The surface this nanobody covers is mostly helical, bordered by the target's N-terminal loop and a neighbouring strand, and it mixes hydrophobic side chains with polar amides. The target is a nuclear transport factor 2 family protein from Priestia megaterium.

Target sequence: MNYLPLSIGGFFQFANDNNYKNFMGVFTKDAYVFDEKKKIKGIEAIEKWSENAIFNPNVKFKIKNYTEQGDRITVTVEVDGDFDKTDLPSPLLIDHRFKLRSGKIEELICSETKHITS

Starting nanobody: QVQLVESGGGLVQPGGSLRLSCAASGIINVVLLVGWYRQAPGKQRELVARSQFGVPPIYADSVKGRFTISRDNDKSTVYLQMNSLKPEDTAVYYCNIYYLEVEPQGQANSWGQGTQVTVSS

Folding the sequences together gives this model.
Amino acid sequence: MNYLPLSIGGFFQFANDNNYKNFMGVFTKDAYVFDEKKKIKGIEAIEKWSENAIFNPNVKFKIKNYTEQGDRITVTVEVDGDFDKTDLPSPLLIDHRFKLRSGKIEELICSETKHITS
Amino acid sequence: QVQLVESGGGLVQPGGSLRLSCAASGIINVVLLVGWYRQAPGKQRELVARSQFGVPPIYADSVKGRFTISRDNDKSTVYLQMNSLKPEDTAVYYCNIYYLEVEPQGQANSWGQGTQVTVSS
């Protein structure tokens, strides 16, 4: 099947459109985000995280590929925005690994895209 | 619930072109996923084209290179440009939209009633 679950597609669509109201609707109430070695639990914390990590720096995502493994979907995106890029790869690629419950995002883990030449 | 109205169907000769439109009546918060399906007599409804934000459009193998899905962001109108039409493209074409409602707030899915496309010399 060659389309993303609606909540995952919505995550990127609403982020790119600066639609922060509908963006928060893609998460379960008890959702968990792991980003930059920080644990973010629950809707209030995730909203603050999204303001700081996505909306305030005007982050835009470009989907490069996605894979499904078990109950998780990993979306690899190119990330750009109004942040310091001095020590970052160009393009910056971040894996977003999602787990859903009842069609909403229960868990999101962000990590740098791994290279094959370890 | 939003009602969808397809238009642009009709009779066309092989090799011709048609542009189908799908317009929503009612209030839509945001469109999540759009698709065109078709059903010929005695056959199952099949996916023709699908569009999702940030994902390359998907086309049935039988229409790749000939059909293009697009949409008008301002009016929530979805289009299907159909070029190099063949007799086997004869079918009723349906649009399908997954969207968020304003009230009650939530996800919804709507189908149009269909528009006939007939390709015959």

Numbering runs sequentially along each chain, not by an antibody scheme, and all substitutions are in the binder. Every structure and binding effect here is computed, not measured.

At the start, the binder's CDR1 lies against target Y3, L6, Q13 and F14. CDR2 reaches from the N-terminal loop to target F12, Q13 and N16, while CDR3 meets target L6, F14 and N22.

The first mutant combines F53I and L100F. Binder F53 rests on target F12, Q13 and N16, and L100 on target F14 and N22. Predicted binding is far worse than that of the starting design, which stays. No reliable pose emerges to show which substitution is responsible.

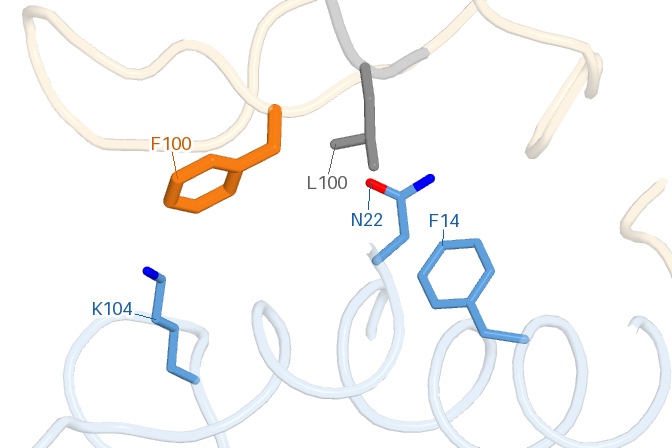
L100F overlaid on the earlier pose, with the old side chain gray, the new one orange, and target F14, N22 and K104 blue. The close-ups each come from a single predicted structure, whose polar contacts are dashed; a bond that most other predictions lack is treated as absent in the text.

Next, F53I comes with L33G, which removes a leucine touching target Y3 and L6. The pair is predicted to hinder binding severely. The binder cannot be placed with confidence, plausibly because both sites give up hydrophobic surface.

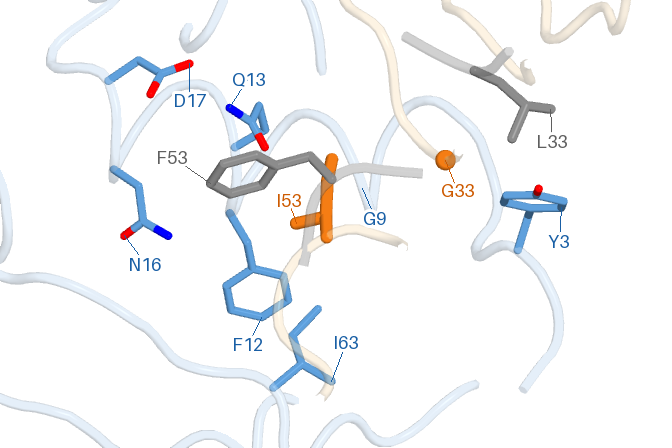
F53I and L33G near target Y3, F12, Q13 and N16.

G54Q and L100I replace a glycine that grazes target I63 and the leucine on target F14 and N22. Their computed effect is to improve binding, making this the best design so far. Binder Q54 lies against target I63 and hydrogen-bonds to the backbone of target F61 and I63, while binder I100 meets target V26. The amide probably anchors CDR2 to the strand, though either substitution may contribute.

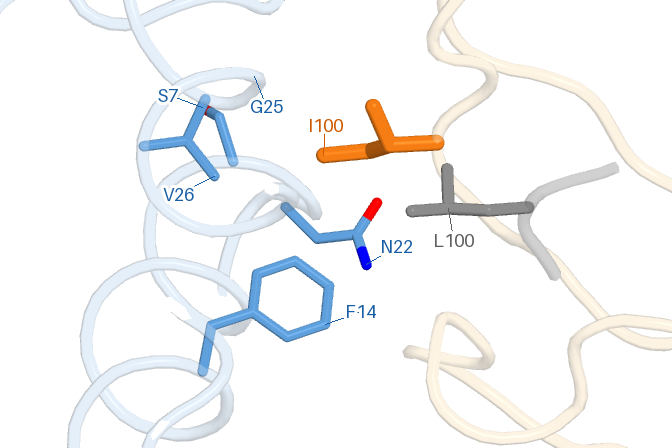
L100I among target S7, F14, N22 and V26.

F53Y adds a hydroxyl to the ring on target F12, Q13 and N16, and Q105G removes a side chain that brushes target M24, G25 and K104. The mutant is modelled as affinity-enhancing, and both substitutions carry forward. Binder Y53 stays on target Q13 and N16 and hydrogen-bonds to the latter, although binder V30 leaves target N22. The new bond may explain the gain, but Q105G is not tested separately.

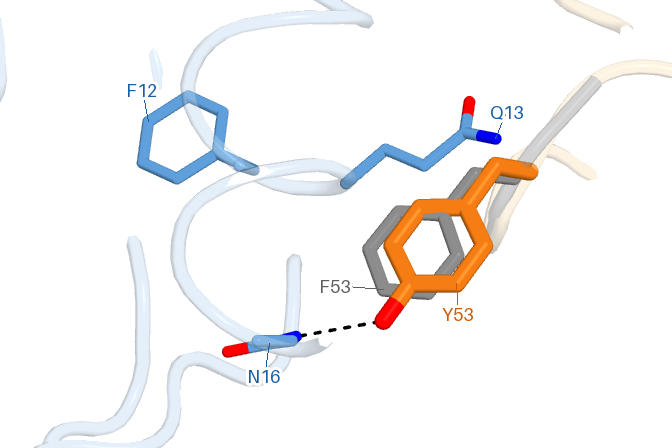
F53Y beside target F12, Q13 and N16.

L33R and R50L alter two residues that touch target Y3, the first also touching target L6. This mutant is expected to bind far more loosely than the best design so far. The pose shifts: binder R33 still reaches target Y3 and L6, but binder L50 has no lasting contact, and binder Q52 and Q107 lose target Y3 and L6, respectively. Moving the charge toward a hydrophobic patch may be the cost.

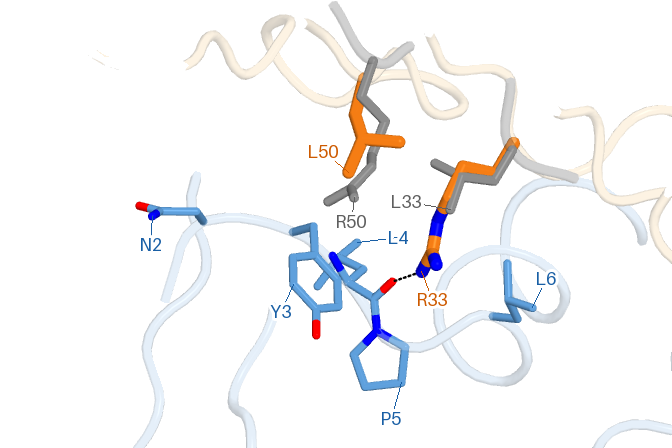
L33R and R50L along target N2 to L6.

Y53L removes the ring on target Q13 and N16, while V55I enlarges a valine against target L4 and Y66. Predicted binding is far worse, with no dependable pose. Leucine has neither tyrosine's flat face nor its hydroxyl, a likely handicap.

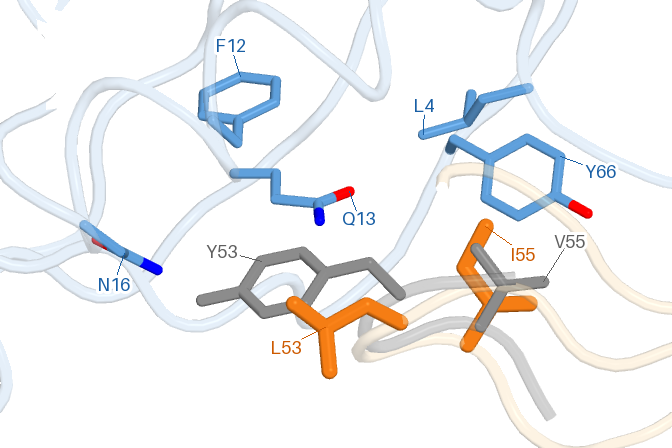
Y53L and V55I with target L4, Q13, N16 and Y66.

V31Q changes a residue whose backbone hydrogen-bonds to target Q13, and Y53H changes the tyrosine bonded to target N16. Together they are computed to hinder binding greatly. The complex is uncertain; histidine may be too short to stand in for tyrosine, or glutamine may fit poorly.

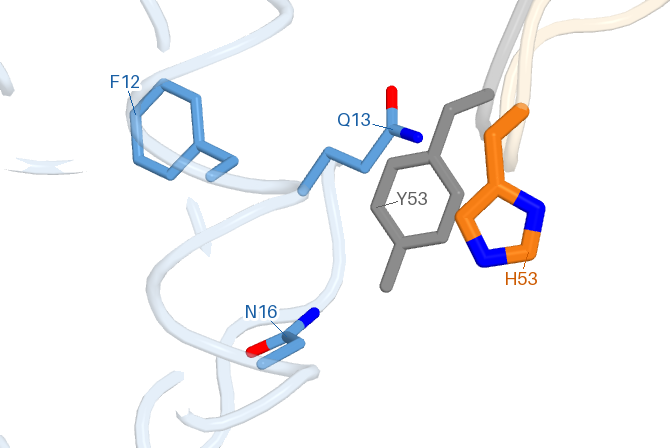
Y53H overlaid on the earlier pose, with target F12, Q13 and N16.

Q52W and Y53S replace that tyrosine and its neighbour, a glutamine that touches target Y3 and L4 and hydrogen-bonds to the latter's backbone. The predicted effect is to reduce binding sharply. No convincing pose forms, perhaps because both polar contacts are disturbed at once.

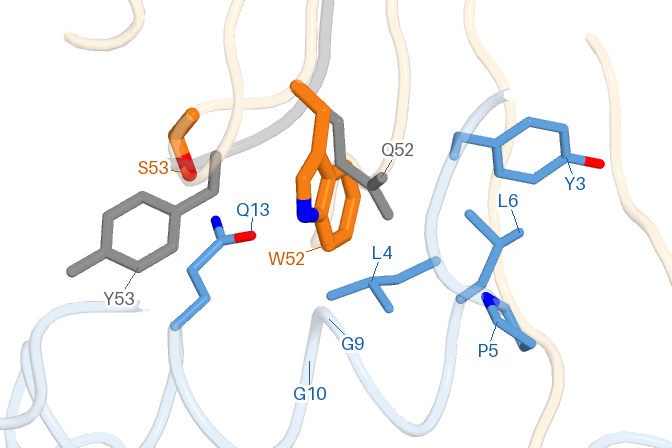
Q52W and Y53S overlaid on the earlier pose, with target Y3, L4 and Q13.

Q52K and Y53N act on the same residues, bonded to target L4 and N16. This is modelled as a strongly affinity-reducing change, and the binder's placement is unresolved. Both replacements are polar, so polarity alone seems insufficient.

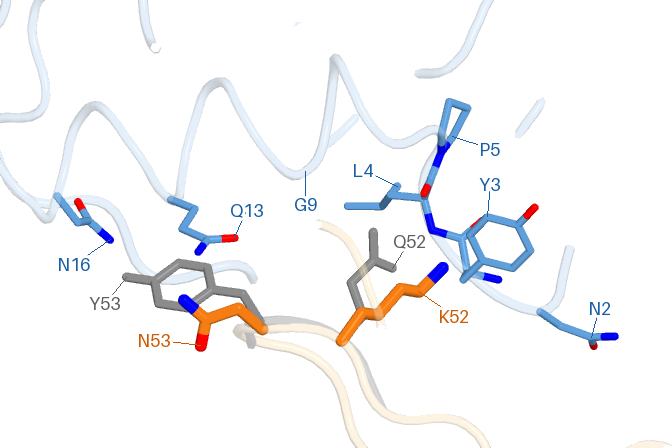
Q52K and Y53N overlaid on the earlier pose, with target Y3, L4, Q13 and N16.

N29E, L32I and Y53G change an asparagine skimming target N22, a leucine on target F14, and the tyrosine on target Q13 and N16. The mutant is expected to bind much more loosely. It has no trustworthy pose, so losing the ring is only a plausible cause.

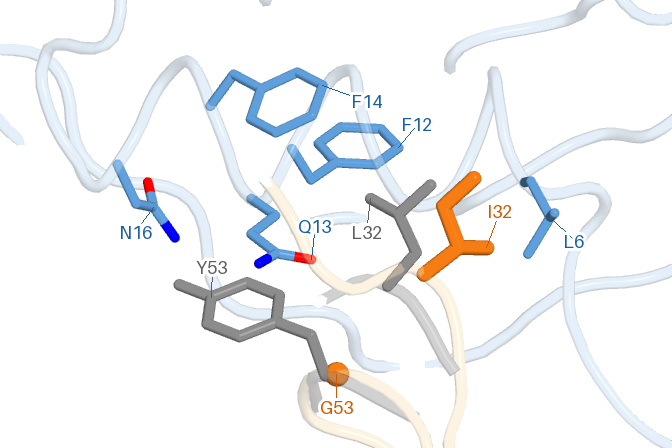
Y53G and L32I overlaid on the earlier pose, with target L6, Q13, F14 and N16.

L33F and Y53W enlarge the residues facing target Y3 and L6 and target Q13 and N16, respectively. Computed binding is far worse than that of the best design so far. No clear pose results, and either larger ring might crowd its site.

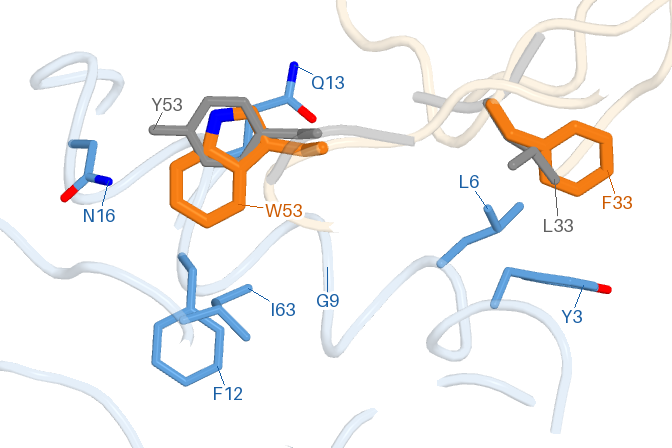
Y53W and L33F overlaid on the earlier pose, with target Y3, L6, Q13 and N16.

N29H, Q54N and V55Y alter the light contact with target N22, the bonds to target F61 and I63, and the packing against target L4 and Y66. The trio is predicted to hinder binding badly, leaving the pose in doubt. Asparagine may fall short of the strand, and tyrosine may be too bulky.

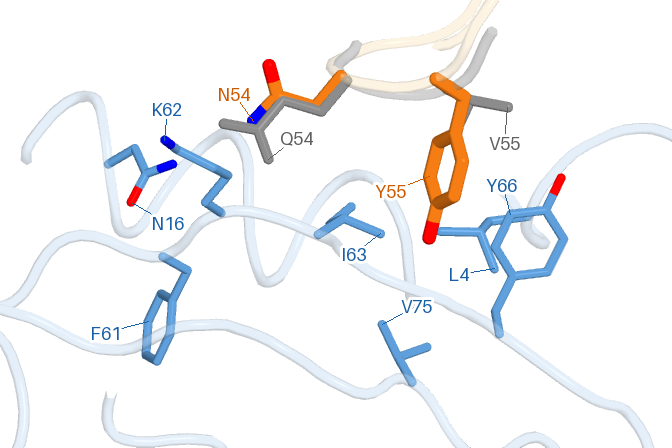
V55Y and Q54N overlaid on the earlier pose, with target L4, F61, I63 and Y66.

L33R, at target Y3 and L6, now accompanies I58L, where isoleucine touches target N2. The modelled effect is to reduce binding steeply, with no reliable placement. Both mutants carrying L33R fare poorly, suggesting that charge is unwelcome there, though neither isolates it.

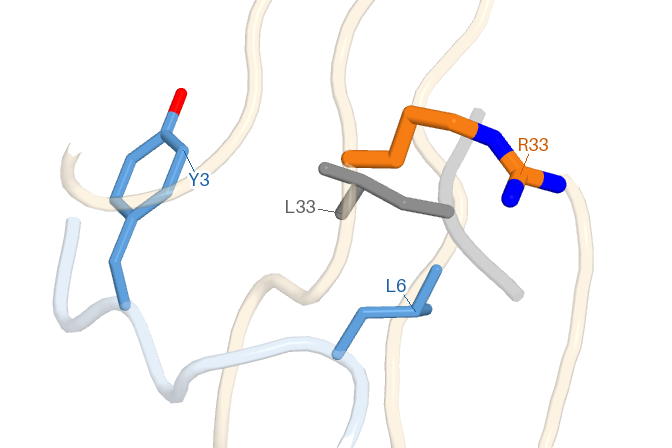
L33R beside target Y3 and L6.

Q52E and Y53F are small changes to the side chains bonded to target L4 and N16. They are computed to be heavily affinity-reducing, and no pose is well supported. Glutamate cannot donate a hydrogen bond and phenylalanine lacks the hydroxyl. Since binder F53 is tolerated in earlier designs, Q52E is the likelier cause.

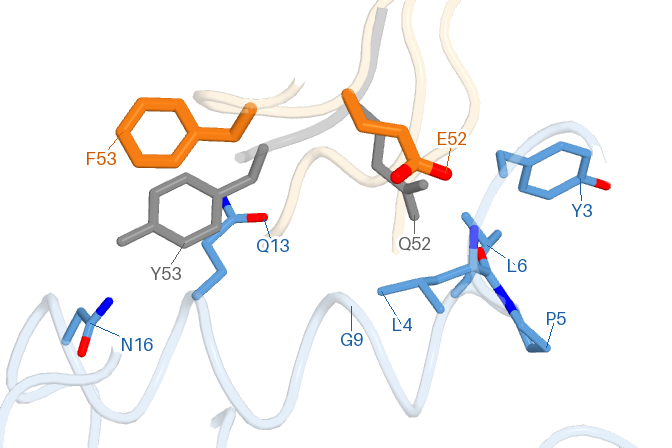
Y53F and Q52E overlaid on the earlier pose, with target Y3, L4, Q13 and N16.

Q54L and V55I replace the glutamine bonded to target F61 and I63 and the valine on target L4 and Y66. The mutant is predicted to bind more loosely and is not kept. Both new side chains touch target I63, and binder Y53 gains target F12, but the strand hydrogen bonds vanish and binder Q52 loses target Y3. Extra packing apparently does not repay these losses.

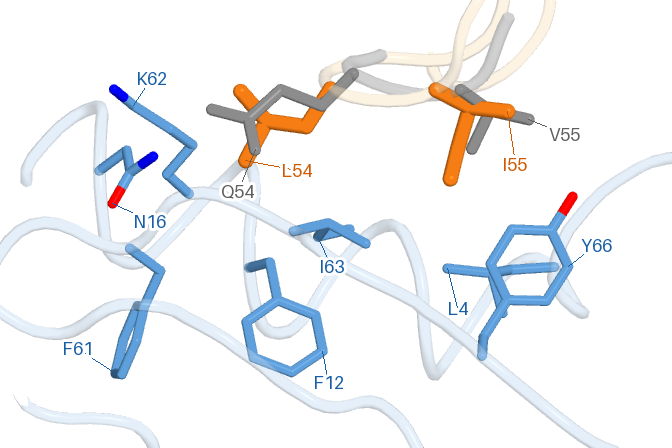
Q54L and V55I with target L4, F61, I63 and Y66.

V31A, L33I and V102L change the valine whose backbone bonds to target Q13, the leucine on target Y3 and L6, and a valine with no persistent contact. Predicted binding is better, and this becomes the best design so far. Binder A31 and I33 preserve the old contacts, while L102 reaches target K21 and N22. Binder L32 gains target G10 and Q13, Y53 gains target F12, and V55 loses target L4. Longer reach in CDR3 and closer seating of CDR1 may both help.

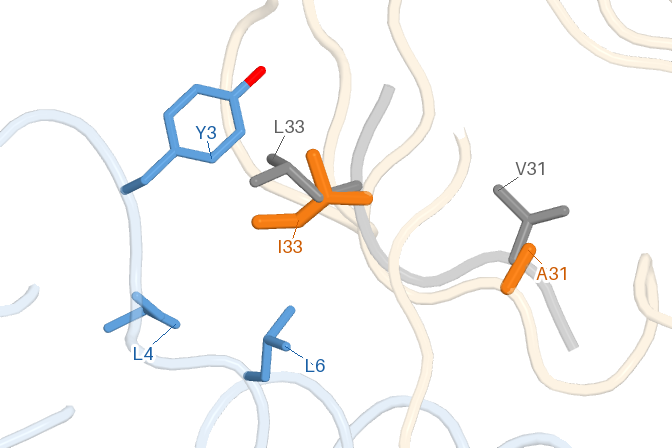
L33I and V31A, with target Y3, L4 and L6.

L32F and Y53F replace the leucine now nestled among target L6, G10, Q13 and F14 and the tyrosine bonded to target N16. They are expected to hinder binding severely. Binder F53 keeps the packing without the hydrogen bond, and F32 only grazes target L6 and Q13. The backbone bond to target Q13 passes from binder A31 to V30, and CDR3 loses target S7 and K21. The ring at position 32 probably unseats CDR1, though the missing hydroxyl may also matter.

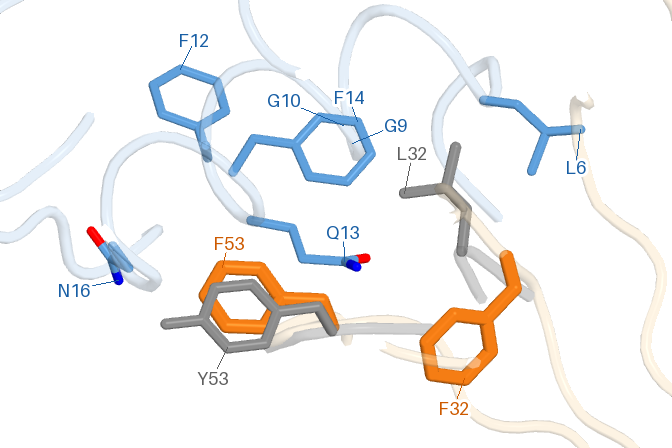
Y53F and L32F among target L6, G10, Q13, F14 and N16.

The best design overall carries V31A, L33I, F53Y, G54Q, L100I, V102L and Q105G. It has a confidently modelled interface and is predicted to bind far better than the start.

Final nanobody: QVQLVESGGGLVQPGGSLRLSCAASGIINVALIVGWYRQAPGKQRELVARSQYQVPPIYADSVKGRFTISRDNDKSTVYLQMNSLKPEDTAVYYCNIYYIELEPGGQANSWGQGTQVTVSS

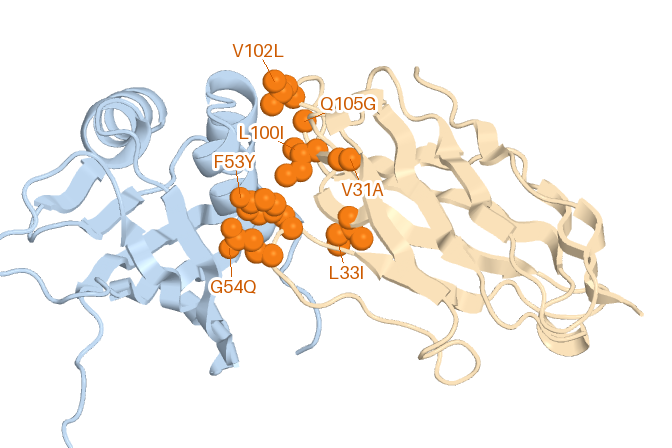
The whole final complex, with the target pale blue, the binder pale orange, and side chains that differ from the start as orange spheres.

No substitution is tested alone, so preferences at single positions are inferences. In the binder's CDR2, the predictions favor well-placed hydrogen bonds: glutamine at 52 for the backbone of target L4, tyrosine at 53 for target N16, and glutamine at 54 for the backbone of target F61 and I63.

Around these they favor aliphatic side chains: leucine at 32 against the helix, isoleucine or leucine at 33 on target Y3 and L6, valine at 55 on target Y66, isoleucine at 100 on target L6 and S7, and leucine at 102 on target K21 and N22. Alanine suffices at 31, which bonds through its backbone, and binder R50 is worth keeping against target Y3.

The predictions disfavor mutants with aromatic bulk at 32, 33 or 55, arginine or glycine at 33, or a replacement for the tyrosine or either glutamine at 52 to 54.